# Side-chain changes in a minibinder against an Mrr domain-containing protein

## The target and its site

The target was a type IV restriction endonuclease Mrr domain-containing protein from Actinomycetes. Its site consisted mainly of two helices and the loops that follow them.

Target sequence: MMRRARKAEQRRLQAEQQQLEAARQAQIREVQSREIARYHTMSPDEFERAIAYLCQRDGCTDVKVVGGAGDLGADVIATAPTGQRLVFQCKRYGPTHKVGSPDMQSFGGTCYTMHGADIPVLVTTSTFTQQAASYAAAQGICLYNADRLAGWATQTGSAPWQQATVPAA

Starting minibinder, 85 residues: SLSPAERFRNLERAMRVLQRQAKRLDRGDEVVRFFLQAMRHHTRIFRQLFREAERRGDERKQAQVVRNMPRYVRMVRRRLAALSQ

A model of the two together, with the target as the first chain:
Amino acid sequence: MMRRARKAEQRRLQAEQQQLEAARQAQIREVQSREIARYHTMSPDEFERAIAYLCQRDGCTDVKVVGGAGDLGADVIATAPTGQRLVFQCKRYGPTHKVGSPDMQSFGGTCYTMHGADIPVLVTTSTFTQQAASYAAAQGICLYNADRLAGWATQTGSAPWQQATVPAA
Amino acid sequence: SLSPAERFRNLERAMRVLQRQAKRLDRGDEVVRFFLQAMRHHTRIFRQLFREAERRGDERKQAQVVRNMPRYVRMVRRRLAALSQ
């Protein structure tokens, strides 16, 4: 009888803890969803400035918005707190307009050779096709889709230069 | 101090070593093959840019290549270390 009571109490406490964690995650998703919606109200130029703002907020130096014709696919350049050169391309697309291979190949062709990236980042308010993601993996391009951008913006996820390399064990 | 041309030759030599290392990691892994192709492509573009800058006597663009290429080399080293895990 006492053993049953202790197991029932343990199950109840575990269920409460799971419910609290679920509520916390739902709140995080709500805050992130509002930030995504805010980005979708921006023009492409405003979106580039928003990415530059995030860099400045998080301690980057020498933050420059370099948009306009002839910039060869770079929109924001910054120096991370780690000293690494960040080169961003920003694609303010609607939620169903995925970044495809042509966009990714265009950025991949210039990010290292013309802009001298340590960490090239393609950031979008949407997501990526599988082909674009495969190309990015091969080129070492860091991908920020809408969810990952929202995590960065709301400080519930990592910035592009804060990705830890965790050894596979 | 090394001239830009000497620096560029050293960087090309480093990339050839890294390309050989990537080839030794290729055990049918598509990611490794695409990465090797990417390394060869970017090395070719850096060479084209440097050679053109040499032909024009453009010292600023020569300096740009030898400033940018080491960053690419460091990224490649990091990626190969991660892929060898």
């Amino acid at each position: 009888m006492m053993r049953r009571a202790r197991k029932a109490e343990q199950r109840r406490l575990q269920a409460e803890q799971q419910q609290l964690e679920a509520a916390r995650q739902a709140q995080i998703r709500e805050v992130q969803s509002r930030e995504i919606a805010r980005y979708h109200t921006m023009s492409p130029d405003e979106f580039e400035r928003a990415i530059a703002y995030l860099c400045q907020r998080d301690g980057c130096t020498d933050v420059k918005v370099v948009g306009g014709a002839g910039d060869l696919g770079a929109d924001v350049i910054a120096t991370a707190p780690t000293g690494q050169r960040l080169v961003f391309q920003c694609k303010r697309y609607g939620p169903t307009h995925k970044v495809g291979s042509p966009d990714m190949q265009s950025f991949g062709g210039t990010c290292y050779t013309m802009h001298g990236a340590d960490i090239p980042v393609l950031v979008t308010t949407s997501t990526f096709t599988q082909q674009a993601a495969s190309y990015a993996a091969a080129q070492g391009i860091c991908l920020y889709n809408a969810d990952r951008l929202a995590g960065w913006a709301t400080q519930t996820g990592s910035a592009p230069w804060q990705q830890a390399t965790v050894p596979a064990a | 101090s090394l001239s830009p041309a000497e620096r560029f030759r050293n960087l090309e030599r480093a990339m050839r070593v890294l390309q050989r290392q990537a080839k030794r990691l290729d055990r049918g892994d598509e990611v490794v093959r695409f990465f090797l192709q990417a390394m060869r492509h970017h090395t070719r573009i850096f060479r084209q840019l440097f050679r053109e800058a040499e032909r024009r006597g453009d010292e600023r663009k020569q300096a740009q290549v030898v400033r940018n290429m080491p960053r690419y080399v460091r990224m490649v080293r990091r990626r190969l270390a991660a892929l060898s895990q």

All structures were predicted, and binding outcomes were computed from their interfaces, not measured.

Initially, binder helix 2 laid H42, I45, F46 and L49 along target Y112, T113 and M114. On binder helix 3, Y72 and M75 met target Y112, R71 and R74 formed salt bridges with target D118, and Q64, N68 and R79 hydrogen-bonded to the target backbone. A script made each variant from the reference, meaning the best design so far, against which it was then compared.

## Around target Y112 and Q139

Variant 1 combined H42I and F46Q in helix 2 and was predicted to bind far worse. H42 had rested on target Y112 and hydrogen-bonded to target Q139, while F46 had covered target T113. The altered binder could not be placed reliably. Losing either a polar partner or an aromatic surface could have been responsible.

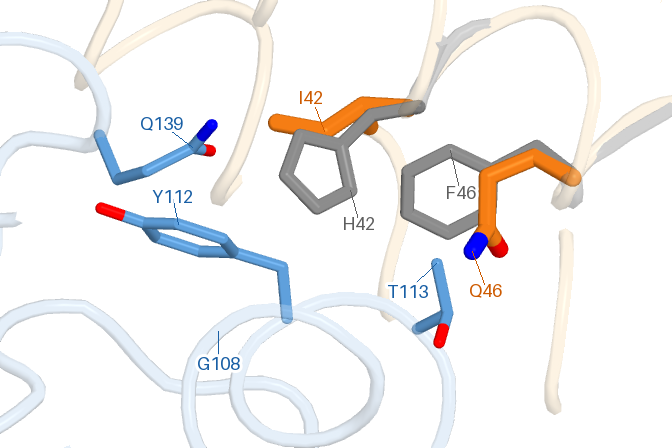
H42I and F46Q, overlaid on the reference pose, with old side chains gray, new ones orange, and target G108, Y112, T113 and Q139 blue. Each close-up shows one of several predicted models, with close polar atoms joined by dashes; a bond that most other predictions lack is treated as absent in the text.

Variant 2, A82R near the end of helix 3, left predicted binding about the same and was not retained. Neither side chain made a steady contact with the target.

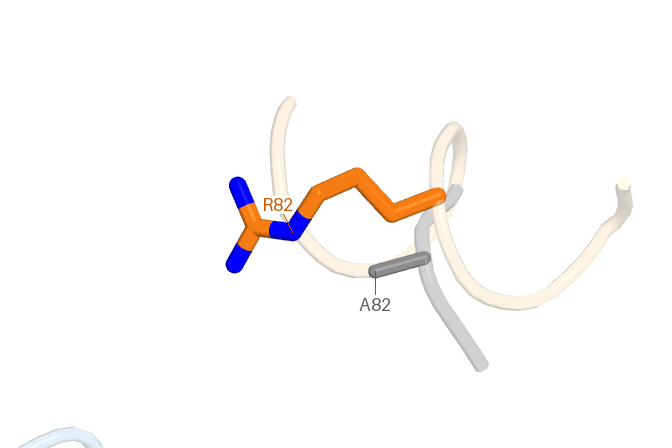
A82R, with no target residue near enough to be drawn.

Variant 3, H42N, was predicted to boost binding and became the reference. Asparagine kept the hydrogen bond to target Q139 but gave up the ring's contact with target Y112. Binder A38 now reached target Q139, and binder L49 reached target T113, suggesting that a smaller polar residue let helix 2 settle closer.

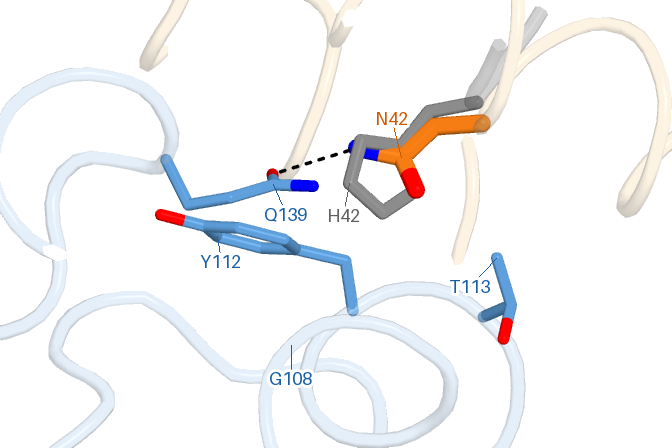
H42N beside target G108, Y112, T113 and Q139.

In variant 4, with F34V in helix 2 and Y72M in helix 3, computed binding went down. F34 had only grazed target A138, whereas valine lay against target Y135 and A138. Methionine maintained the contact with target Y112, and helix 2 gained contacts elsewhere. Two aromatic rings were lost, but the contacts did not explain the decline.

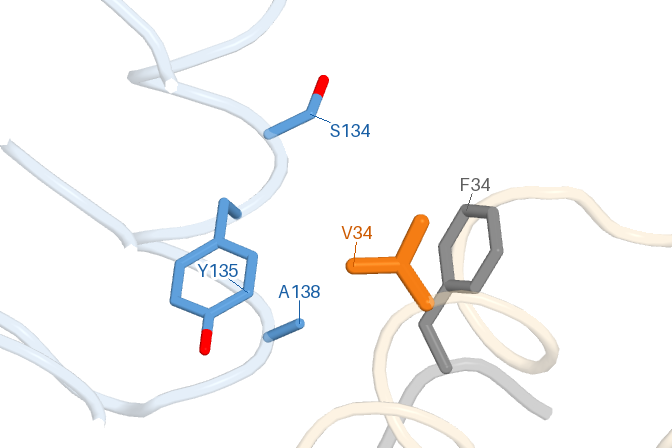
F34V beside target S134, Y135 and A138.

Variant 5, R79Q in helix 3, was predicted to bind better and was carried forward with H42N. Both arginine and glutamine hydrogen-bonded to the backbone of target A137 and A138. Binder V31, F34 and M75 gained contacts with target A138, Y135 and Q139, respectively, although N42 lost its bond to target Q139 and F46 left target Y112. The shorter, neutral amide may have satisfied the same backbone groups while allowing closer packing nearby.

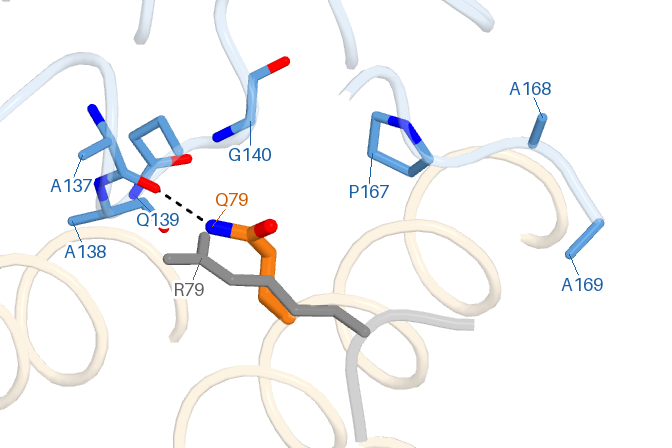
R79Q with target A137 to G140 and P167 to A169.

Variant 6, N42R, made predicted binding much weaker. Asparagine had sat against target T113. Arginine instead hydrogen-bonded to target Y112 and touched target Q139, and the binder adopted a different pose. The long, charged side chain probably did not fit the earlier arrangement.

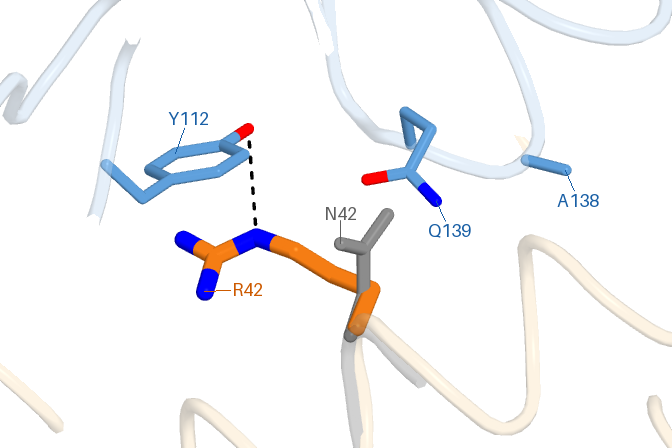
N42R near target Y112, A138 and Q139, with the earlier binder overlaid on the new pose.

## The flanks at target M114 and A138

Variant 7, L49W in helix 2, was predicted to diminish binding. Leucine had contacted target M114, and tryptophan covered target T113 as well, while binder Q64 and N68 gained hydrogen bonds to the target backbone. These additions did not account for the result, although the bulky indole may have fitted less comfortably.

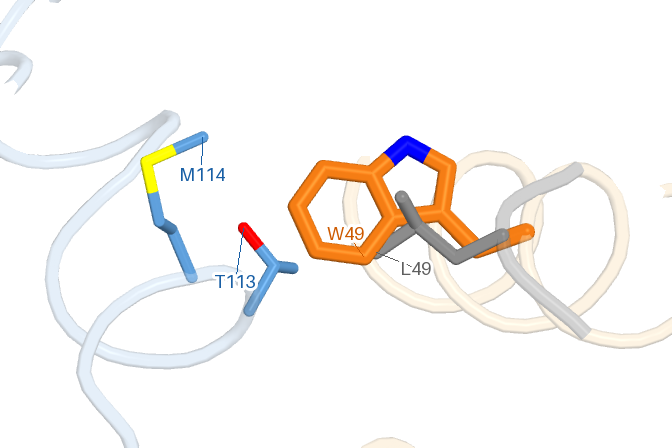
L49W beside target T113 and M114.

Variant 8 paired A38N with Y72I, and computed binding fell sharply. A38 had lain against target Q139 and Y72 against target Y112, but the variant had no dependable placement. A polar group in place of a methyl, or a branched chain in place of a ring, could each have disturbed the fit.

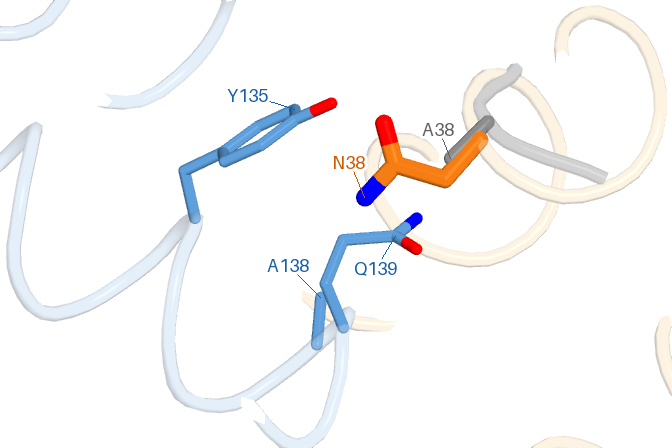
A38N, overlaid on the reference pose, with target Y135, A138 and Q139.

Variant 9, carrying Y72V and Q79F, was predicted to bind far worse. Its position on the target was too uncertain to assign contacts. Valine lacked tyrosine's reach toward target Y112, and phenylalanine could not supply glutamine's hydrogen bonds to the backbone of target A137 and A138. Either deficit may have mattered.

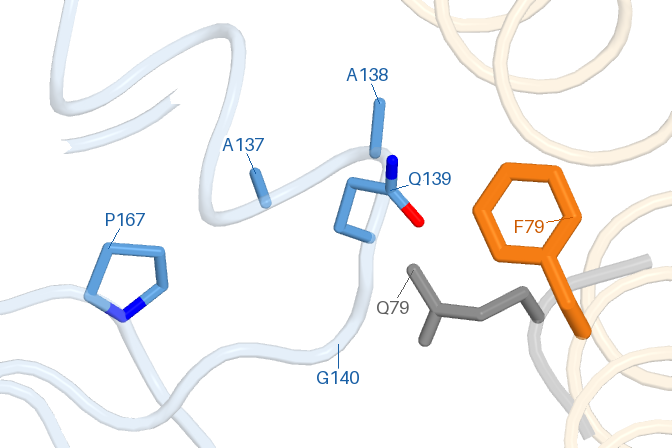
Q79F with target A137 to G140 and P167.

With variant 10, A38H in helix 2, predicted binding was essentially unchanged, so alanine stayed. Histidine preserved the contact with target Q139 and added a hydrogen bond to it. Losses elsewhere, including binder V31 on target A138 and F34 on target S134, may have offset that gain.

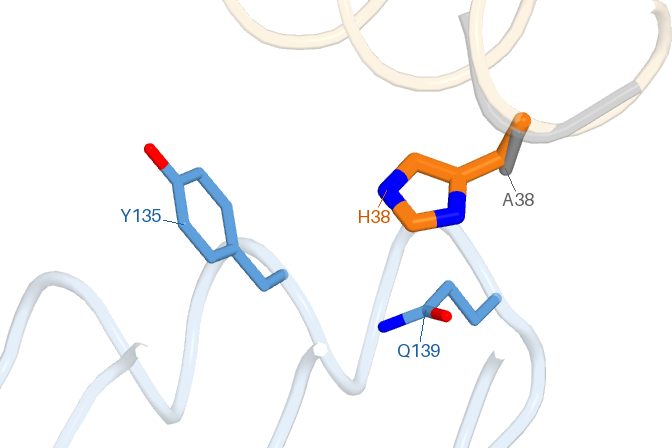
A38H beside target Y135 and Q139.

Predicted binding was weaker for variant 11, which joined I45M to the reversion Q79R. I45 had pressed on target T113, which methionine only brushed, and arginine scarcely reached target A137 and A138, where glutamine had formed hydrogen bonds. Variant 5 suggested that the reversion contributed, but the effect of methionine alone remained unknown.

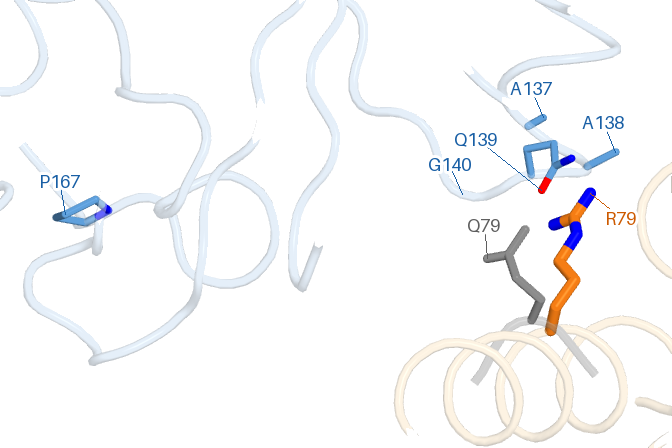
Q79R with target A137 to G140 and P167.

Variant 12, L49F, was predicted to diminish binding greatly. Like tryptophan, phenylalanine touched target T113 as well as M114. Hydrogen bonds appeared elsewhere, but binder V31 lost target A138 and N42 lost target T113. Both aromatic substitutions thus suggested that a rigid ring here seated the helix less well than leucine.

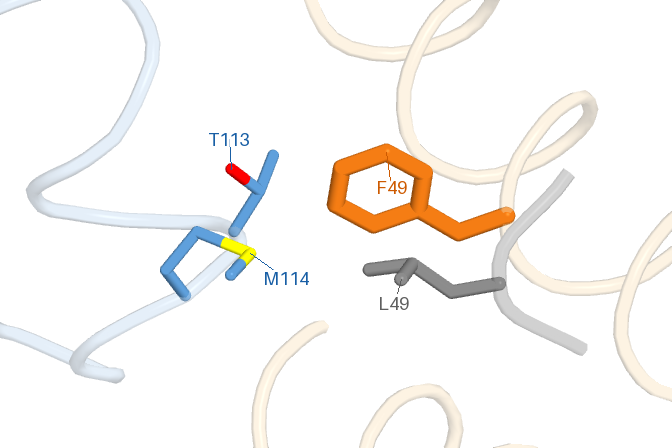
L49F beside target T113 and M114.

In variant 13, N68L in helix 3, computed binding went down. Both side chains lay against G116 in the target loop, so the contacts offered little explanation. An amide may suit this exposed backbone better, since N68 had hydrogen-bonded to the backbone of target T113 in several other models, as a leucine side chain cannot.

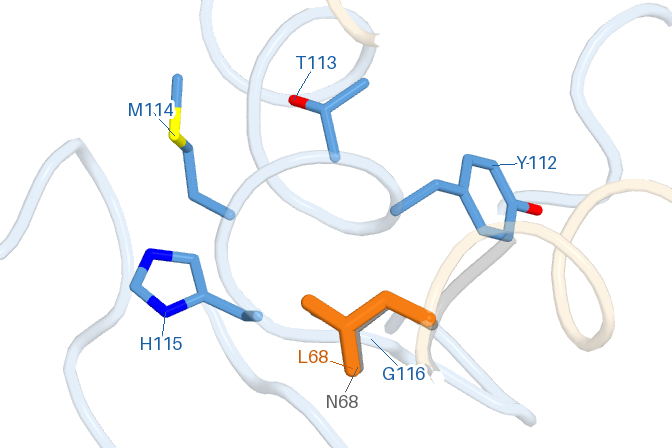
N68L beside target Y112 to G116.

## Along the two target helices

Variant 14 combined F34L in helix 2 with M75L in helix 3 and was predicted to bind worse. L34 kept the contact with target S134 but lost target Y135, and L75 kept target Y112 but lost target Q139. Each leucine apparently spanned less surface than its predecessor, though their effects could not be separated.

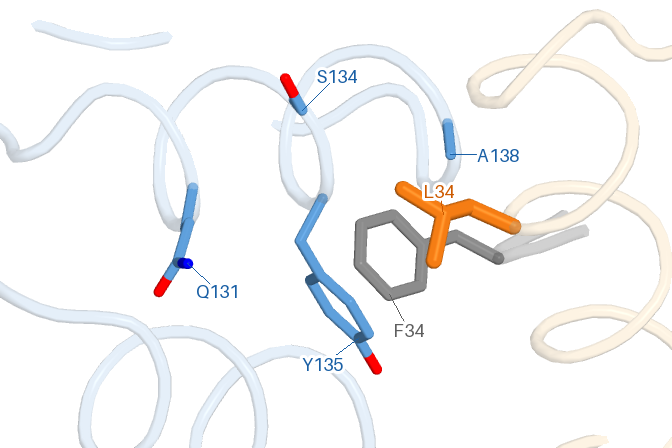
F34L with target Q131, S134, Y135 and A138.

Variant 15, with F35L in helix 2 and A82R in helix 3, showed stronger predicted binding, and both changes entered the reference. F35 had rested on target A138, which leucine only skimmed, while R82 formed a new hydrogen bond to the backbone of target A137. Binder E30 and A38 gained contacts with target S134 and Y135, respectively, and N42 bonded to the backbone of target G108. In exchange, R74 lost its salt bridge to target D118, and Q79 its bond to target A137. A82R alone had been neutral in the starting design, so the smaller L35 may have brought arginine within reach, although the intervening changes could also have done so.

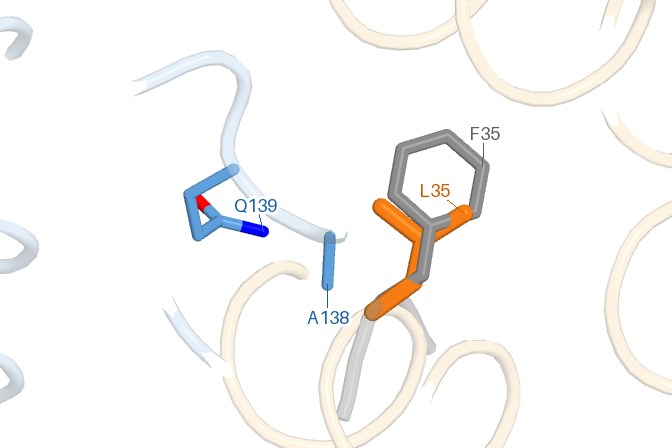
F35L beside target A138 and Q139.

Variant 16 introduced Q64V and Y72L in helix 3, and predicted binding was much weaker. Q64 had made marginal contact with target M114, and valine made no steady contact. L72 still touched target Y112 but lacked tyrosine's hydrogen bond to target Q139. That loss was a plausible cause, though neither change was tested alone.

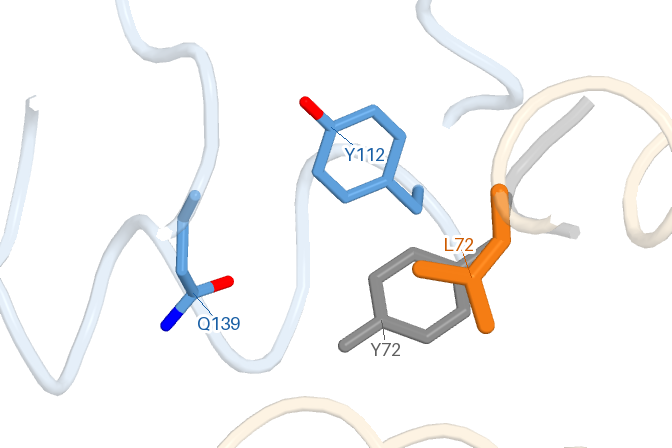
Y72L beside target Y112 and Q139.

Variant 17, A38L, was predicted to bind far worse. Alanine had fitted against target Y135 and Q139, whereas leucine touched only the latter, and binder E30 lost target S134. Size alone was an unlikely explanation, because histidine had been tolerated in an earlier reference. Added bulk without a compensating hydrogen bond may have been the problem.

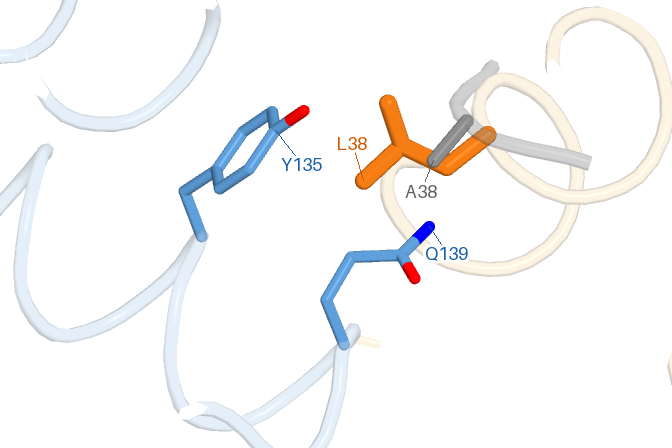
A38L beside target Y135 and Q139.

Variant 18, I45Y in helix 2, was predicted to diminish binding. Tyrosine kept isoleucine's contact with target T113 and extended to target M114, whose backbone also bonded to binder Q64. The contacts did not explain the decline, but it echoed the results for aromatic rings at binder position 49, one turn away.

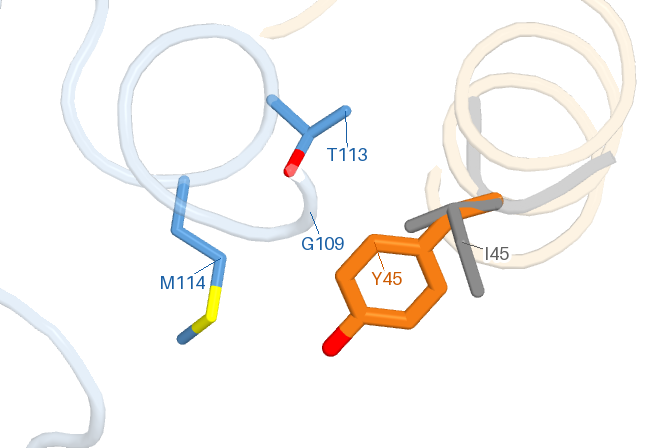
I45Y with target G109, T113 and M114.

## The interface as a whole

The best design was variant 15, which carried F35L, H42N, R79Q and A82R. It was predicted to bind far better than the starting design, and its interface was modelled with confidence.

Final sequence: SLSPAERFRNLERAMRVLQRQAKRLDRGDEVVRFLLQAMRHNTRIFRQLFREAERRGDERKQAQVVRNMPRYVRMVRRQLARLSQ

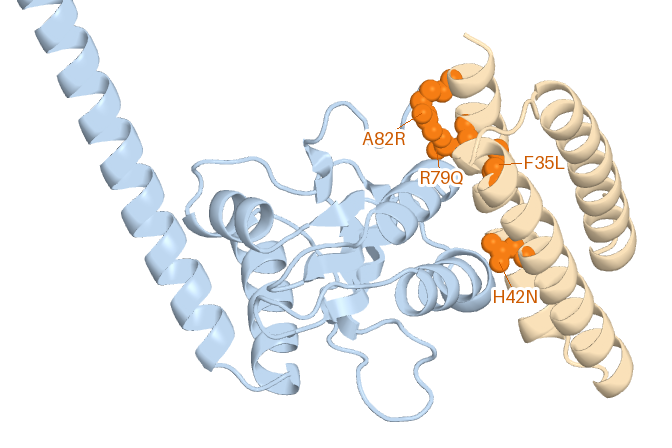
The final complex, with the target pale blue, the binder pale orange and the side chains that differ from the start as orange spheres.

On binder helix 2, the predictions favored a compact polar asparagine at 42, near target G108 and T113, and aliphatic I45 and L49 over target T113 and M114, alongside F46. Facing target S134 to Q139, they favored an aromatic F34 and a small A38, with histidine tolerated at 38.

On helix 3, they favored Y72 and M75 spanning target Y112 and Q139, and neutral amides at 68 and 79 near the target backbone, while R71 retained a salt bridge to target D118. R82 was favored together with L35 on helix 2. The evidence for binder positions 34, 35, 46, 72 and 75 came only from paired changes.

The predictions argued against aromatic rings at binder positions 45 and 49, arginine at 42, and leucine at 38 or 68, and against every pairing that removed Y72. Overall, they favored side chains matched to the local space and polarity over larger ones that merely touched more of the target.